Q: How can a nanobody grip a patch where prolines, glycines and greasy side chains lie among glutamates that are costly to pull out of water? That is the problem posed by this site on a bacterial Ubiquitin Mut7-C domain-containing protein.

The target sequence: MNITLRLYATLNVYLPPESSNNETSLELPEAATISEALGVLGVPMNLPHIIFVNGCHVLRPDLSTHQLQDGDILGVFPAIGGG

The starting nanobody: EVQLVESGGGLVQPGGSLTLSCAASGFTFSDYHMAWYRQAPGKKRELVAYIFSDGRAGYMKSVKGRFTISRDNAKNSVYLQMNSLRAEDTAVYYCAAYANFDGYKYWGQGTLVTVSS

Computed backbone of the complex, before any changes:
């Protein structure tokens, strides 16, 4: 299956070199979880703070159980400094 | 002590094939996710293909349909079959191992693949 992965702010360093607009297409095996998708690109699990799938917020404890589907848009933001 | 040793690199003509191997030791291989990365001169290291501990595998768009990753848990080894090689596949190829997705990556020393006529 294929997803669109968006890594914002400091997380965009984990995107492949040809990536643009903070996003890349990523092929995943069937039933892959959010944590598996992030692990493929080497994203440490302590960095994601705000996570969306298709615009819907996903709680951090659910990252290892939330299964992605073909065409999903996964957006991930780090912790915001300040305030 | 964790060790990953790549082999199988060499010089090959465009359209040719190579099989890379990575022998692992120092950890419970069947529990680890494995991956192949490559680094071309003057470029950043990039993911090529990966295989989870349960055997599910994936490929980056640039190699999909040409490369095949596999693992043999009895031999503590992961393989990359590279077919239809192109000049842009020229790079040092690295084996990587992930114990979990929580930050620890182990790397081999790399094996050079040169695709040139």
């Amino acid at each position: 299956m294929n997803i669109t992965l968006r890594l914002y702010a400091t997380l965009n360093v984990y995107l492949p070199p040809e990536s643009s607009n903070n996003e890349t297409s990523l092929e995943l095996p069937e039933a892959a979880t959010i944590s598996e998708a992030l692990g493929v690109l080497g994203v440490p699990m302590n960095l994601p703070h705000i996570i969306f799938v298709n615009g819907c917020h996903v709680l951090r404890p659910d990252l290892s159980t939330h299964q992605l589907q073909d065409g999903d848009i996964l957006g991930v933001f780090p912790a915001i400094g300040g305030g | 002590e964790v060790q990953l040793v790549e082999s199988g690199g060499g010089l090959v003509q465009p359209g040719g094939s190579l099989t890379l191997s990575c022998a692992a030791s120092g950890f419970t291989f069947s529990d680890y996710h494995m991956a192949w990365y490559r680094q071309a001169p003057g470029k950043k290291r990039e993911l090529v293909a990966y295989i989870f501990s349960d055997g599910r595998a994936g490929y980056m768009k640039s190699v999909k349909g040409r490369f095949t990753i596999s693992r043999d848990n009895a031999k503590n080894s992961v393989y990359l079959q590279m077919n239809s090689l192109r000049a842009e596949d020229t790079a040092v190829y690295y084996c990587a191992a992930y114990a979990n997705f929580d930050g620890y990556k182990y790397w081999g020393q790399g094996t050079l693949v040169t695709v040139s006529s």

A: It has to cover the nonpolar surface while leaving charges and backbone groups with partners or access to water. All the structures and outcomes here are computed predictions about the interface, and none is measured. Numbering runs sequentially along each chain, without an antibody scheme.

Q: What does K105F do in the binder's CDR3?

A: It is expected to reduce affinity relative to the start. K105 only grazes the target's G42, and with phenylalanine there the complex cannot be modelled reliably. So faint a contact does not explain the loss.

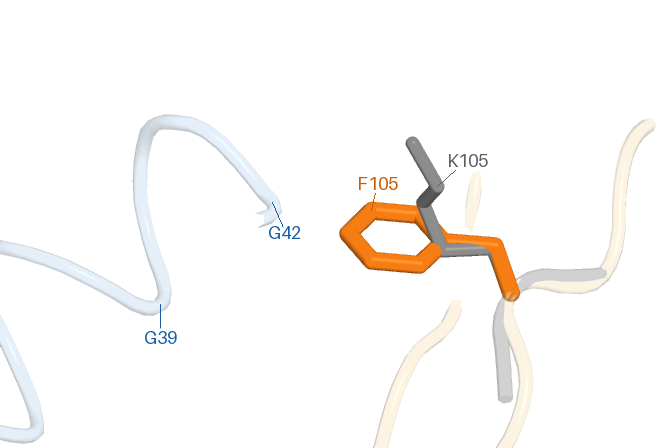
K105F laid onto the earlier pose near target G39 and G42, with the old side chain gray, the new one orange and target residues blue. In every panel, a dashed line is a polar contact in that particular model; the text counts only contacts that most of the models share.

Q: And R56I, in CDR2?

A: A large reduction in affinity is expected. R56 lies against the target's P29 and forms a salt bridge with its E36. Isoleucine is shorter and uncharged, so it cannot keep that bridge, which may be why this design finds no dependable binding position.

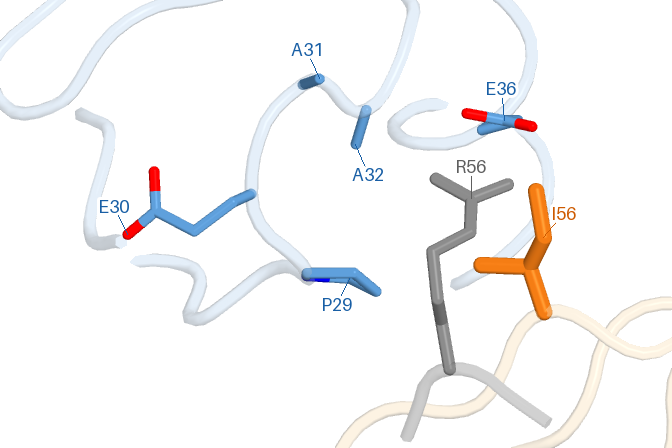
R56I with target P29, E30, A31, A32 and E36.

Q: How does F52M fare in the same loop?

A: This replacement is expected to reduce affinity sharply. F52 covers the target's P29, E36 and V40, whereas the methionine design has no clear placement. Methionine is hydrophobic too, but a flexible chain probably substitutes poorly for a flat, rigid ring.

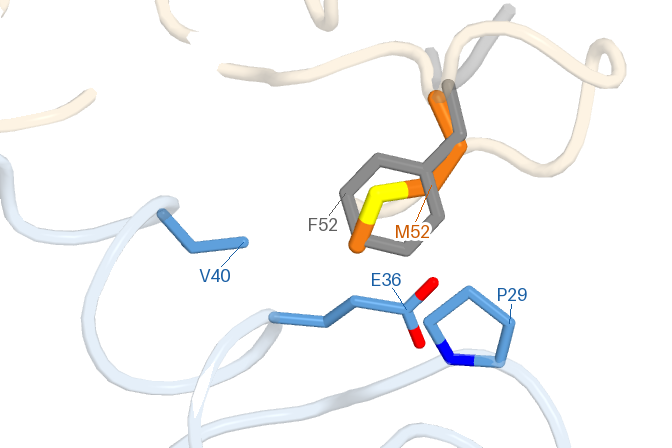
F52M with target P29, E36 and V40.

Q: What about F52I?

A: Here too, expected affinity is greatly reduced. No trustworthy complex emerges to show what replaces the ring's contacts. Isoleucine branches close to the backbone and may lack the shape and reach to span the target's P29 and V40.

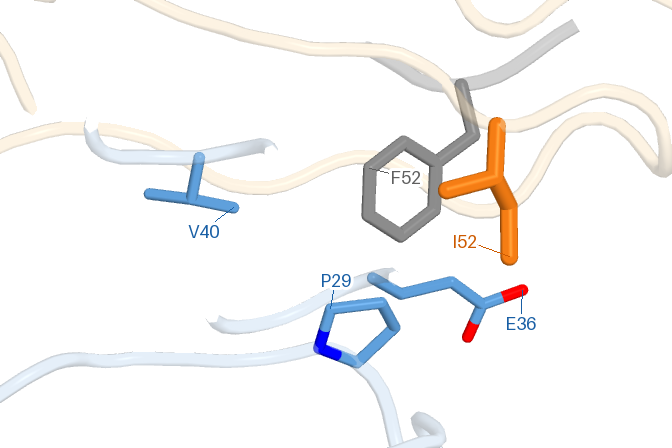
F52I beside target P29, E36 and V40.

Q: And F52Y?

A: It is also expected to reduce affinity greatly, and the binding mode becomes uncertain. Tyrosine keeps the ring and adds only a hydroxyl, so aromatic character alone seems insufficient. The hydroxyl may be crowded, or stripped of water, where phenylalanine meets the target's P29 and V40.

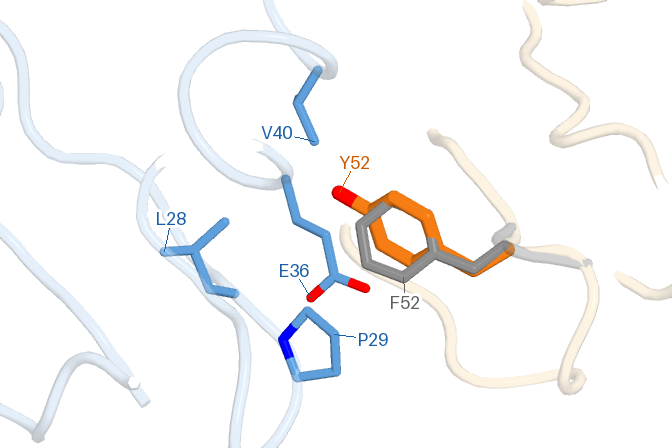
F52Y laid onto the earlier pose, with target L28, P29, E36 and V40.

Q: What happens with Y50L, also in CDR2?

A: Expected affinity falls far below that of the start. Y50 hydrogen-bonds to the backbone of the target's E27 while resting against its P29 and V40. Leucine offers neither the hydroxyl nor the broad ring, and the design cannot be placed reliably. Either loss could be responsible.

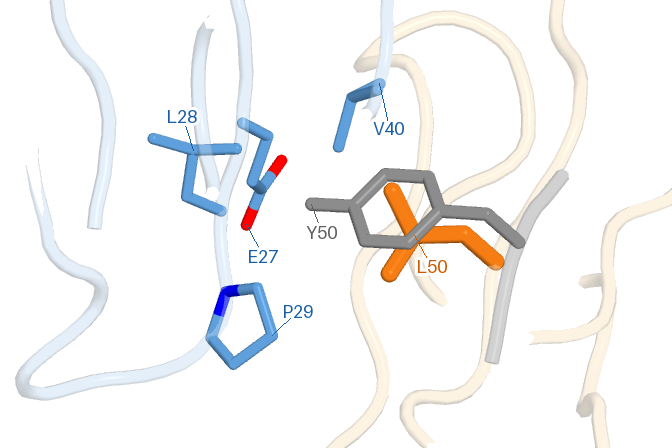
Y50L with target E27, L28, P29 and V40.

Q: Further along CDR2, what does Y59E do?

A: Affinity is expected to stay about the same, so the start remains the running best. Y59 hydrogen-bonds to the target's E27 through its own backbone, while E59 only brushes that residue. The tyrosine ring apparently contributes little, and the weaker contact carries no evident cost.

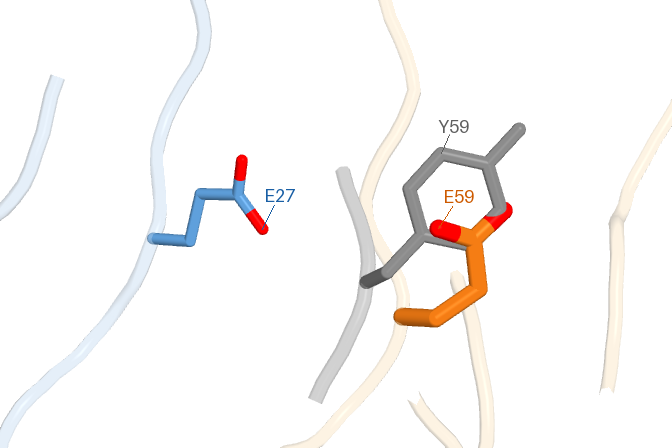
Y59E with target E27.

Q: How about F101D, in CDR3?

A: It is expected to enhance affinity, and this design becomes the running best. F101 leans on the target's E36 and G39, whereas D101 just skims its P44 and N46. Elsewhere in the loop, the binder's Y98 gains contact with target G39, and its Y104 meets target G42 and hydrogen-bonds to the backbone of target V40. The benefit probably comes from letting CDR3 settle differently, since the aspartate itself touches so little.

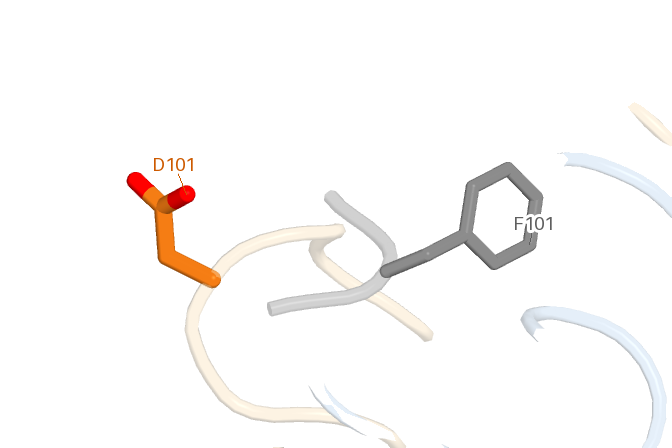
F101D, with the old binder laid onto the new pose.

Q: With F101D carried forward, what does G58R do?

A: This CDR2 replacement is expected to reduce affinity severely. G58 has no consistent contact with the target, and the arginine design has no settled position. Contacts alone do not explain this, though a bulky side chain might crowd the interface or disturb a backbone shape that glycine allows.

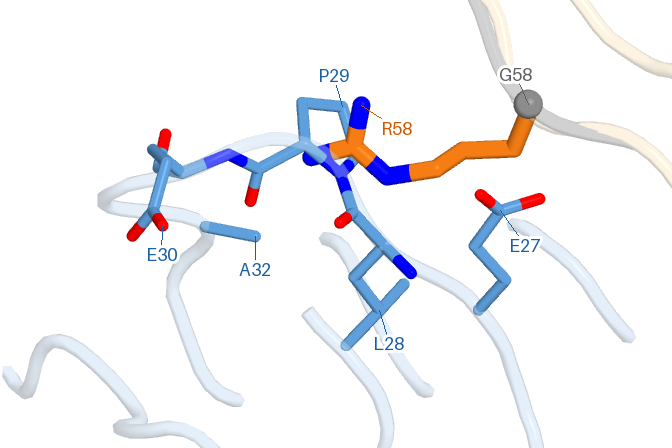
G58R laid onto the earlier pose, with target E27, L28, P29, E30 and A32.

Q: And Y98D, in CDR3?

A: Much lower affinity is expected than for the running best. Y98 lies over the target's G39 and G42, where the absence of side chains lets a ring approach the backbone. The aspartate design yields no reliable complex, plausibly because a short, charged group cannot cover that surface.

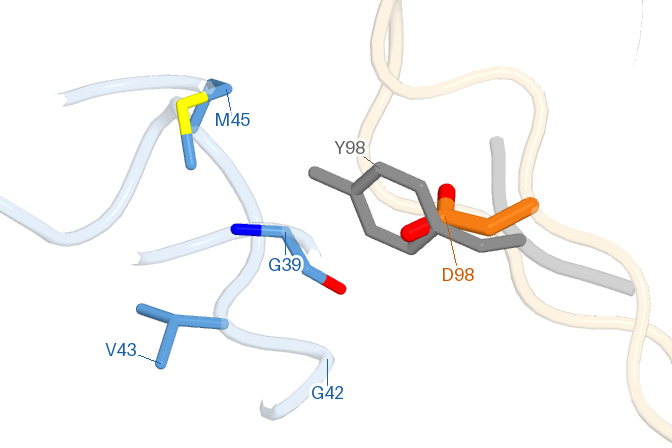
Y98D with target G39, G42, V43 and M45.

Q: Back in CDR2, how does R56F compare?

A: It is expected to reduce affinity. Phenylalanine keeps contact with the target's P29 and adds its E27 and L28, but the salt bridge to E36 is gone and the binder shifts. Its Y37 gains a hydrogen bond to the backbone of target V40, while its F52 and M60 reach target L28 and P16, respectively. Meanwhile, binder Y50 leaves target P29, and binder Y104 loses its bond to V40 and its contact with G42. The new contacts apparently do not repay those losses.

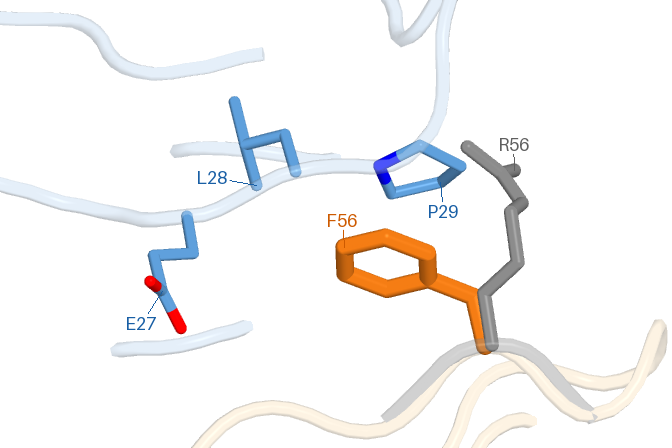
R56F with target E27, L28 and P29, the old binder laid onto the new pose.

Q: What does Y104L do in CDR3?

A: A reduction in affinity is expected. Y104 touches the target's V40, L41 and G42 and hydrogen-bonds to the V40 backbone, while leucine retains only G42. The binder's Y37 and R56 pick up hydrogen bonds to the backbones of target V40 and E30, respectively, and its N100 meets target S35. Even so, tyrosine's combination of coverage and hydrogen bonding seems to serve this helix end better.

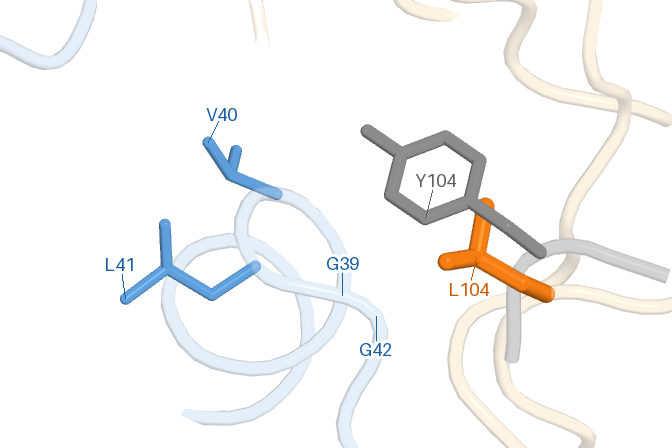
Y104L with target G39, V40, L41 and G42.

Q: What about F52H, in CDR2?

A: Histidine is expected to reduce affinity greatly. The contacts of F52 with target P29, E36 and V40 give way to an unresolved binding mode. A smaller, more polar ring probably suits this patch poorly. Together with methionine, isoleucine and tyrosine, it suggests that both shape and nonpolar character matter here.

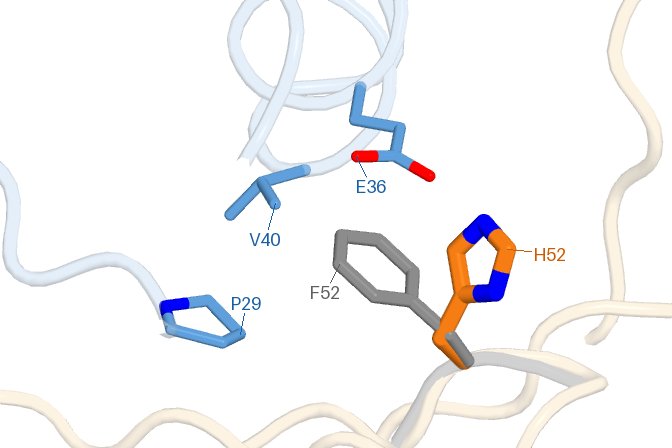
F52H laid onto the earlier pose, with target P29, E36 and V40.

Q: And R56H?

A: Expected affinity drops steeply, and no dependable arrangement appears. Histidine is shorter than arginine and mostly uncharged at neutral pH. Like isoleucine and phenylalanine, it is unlikely to both lie along the target's P29 and bring a positive charge to its E36.

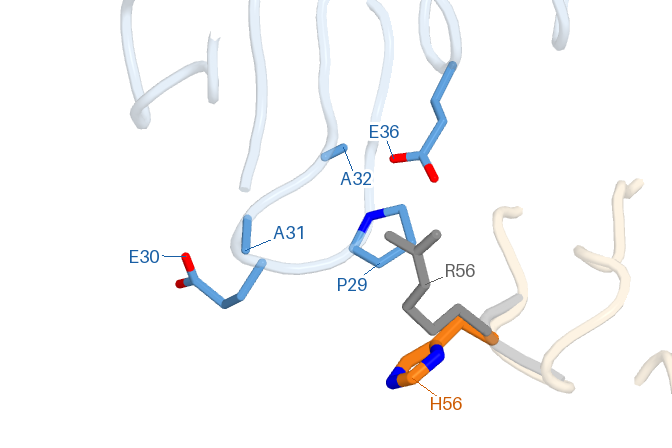
R56H laid onto the earlier pose, with target P29, E30, A31, A32 and E36.

Q: How does N100W fare in CDR3?

A: It is expected to enhance affinity greatly, making this design the running best. The backbone of N100 hydrogen-bonds to the backbone of the target's M45. Tryptophan preserves that bond and adds contact with target S35 and M45. The large indole ring probably buries more surface at a position already anchored by the main chain, and methionine is a good partner for aromatic rings.

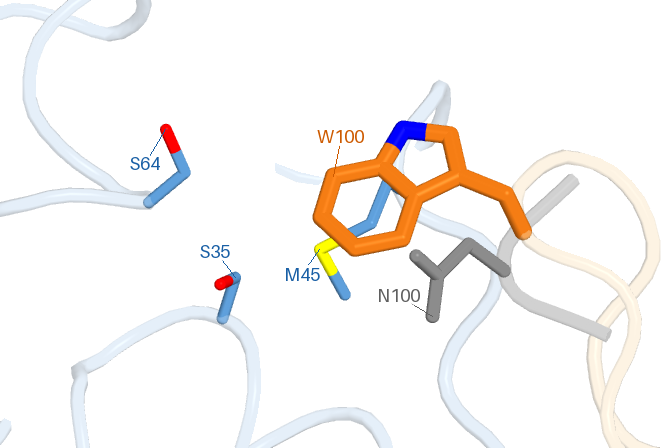
N100W with target S35, M45 and S64.

Q: With N100W+F101D in place, what does D101N do?

A: Essentially no change in affinity is expected, and the running best keeps aspartate. D101 makes only glancing contact with the target's P44, M45 and N46, while asparagine sits more firmly against N46. The similar outcome suggests that negative charge is not essential at this position.

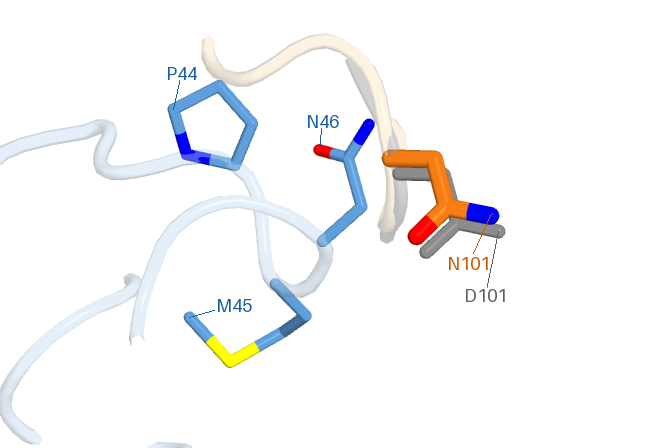
D101N with target P44, M45 and N46.

Q: Which design comes out best overall?

A: N100W+F101D, whose replacements together are expected to enhance affinity greatly over the start. Its interface is predicted with confidence.

Its sequence: EVQLVESGGGLVQPGGSLTLSCAASGFTFSDYHMAWYRQAPGKKRELVAYIFSDGRAGYMKSVKGRFTISRDNAKNSVYLQMNSLRAEDTAVYYCAAYAWDDGYKYWGQGTLVTVSS

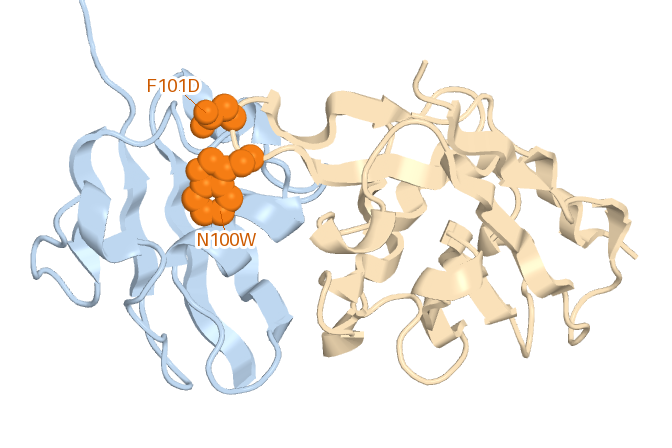
The whole final complex, with the target pale blue, the binder pale orange and the N100W+F101D side chains as orange spheres.

Q: What does this target want from a binder?

A: In CDR2, the predictions favor Y50 and F52 over the target's P29 and V40, with the tyrosine bonding to the backbone of target E27, and R56 pairing with target E36. Framework residues add support, with L47 against target V40 and K64 bridging to target E27, though no replacement probes them.

In CDR3, they favor large aromatic residues that combine surface coverage with hydrogen bonds to the target's backbone: Y98 at target V43, W100 at target M45 and Y104 at target V40. Binder position 101 does better with a small polar residue, and position 59 tolerates glutamate.

The predictions argue against removing the binder's positive charge at 56, putting arginine at 58 or phenylalanine at 105, and trading the tyrosines at 50, 98 or 104 for smaller side chains. At 52 they favor phenylalanine over even its close chemical relatives.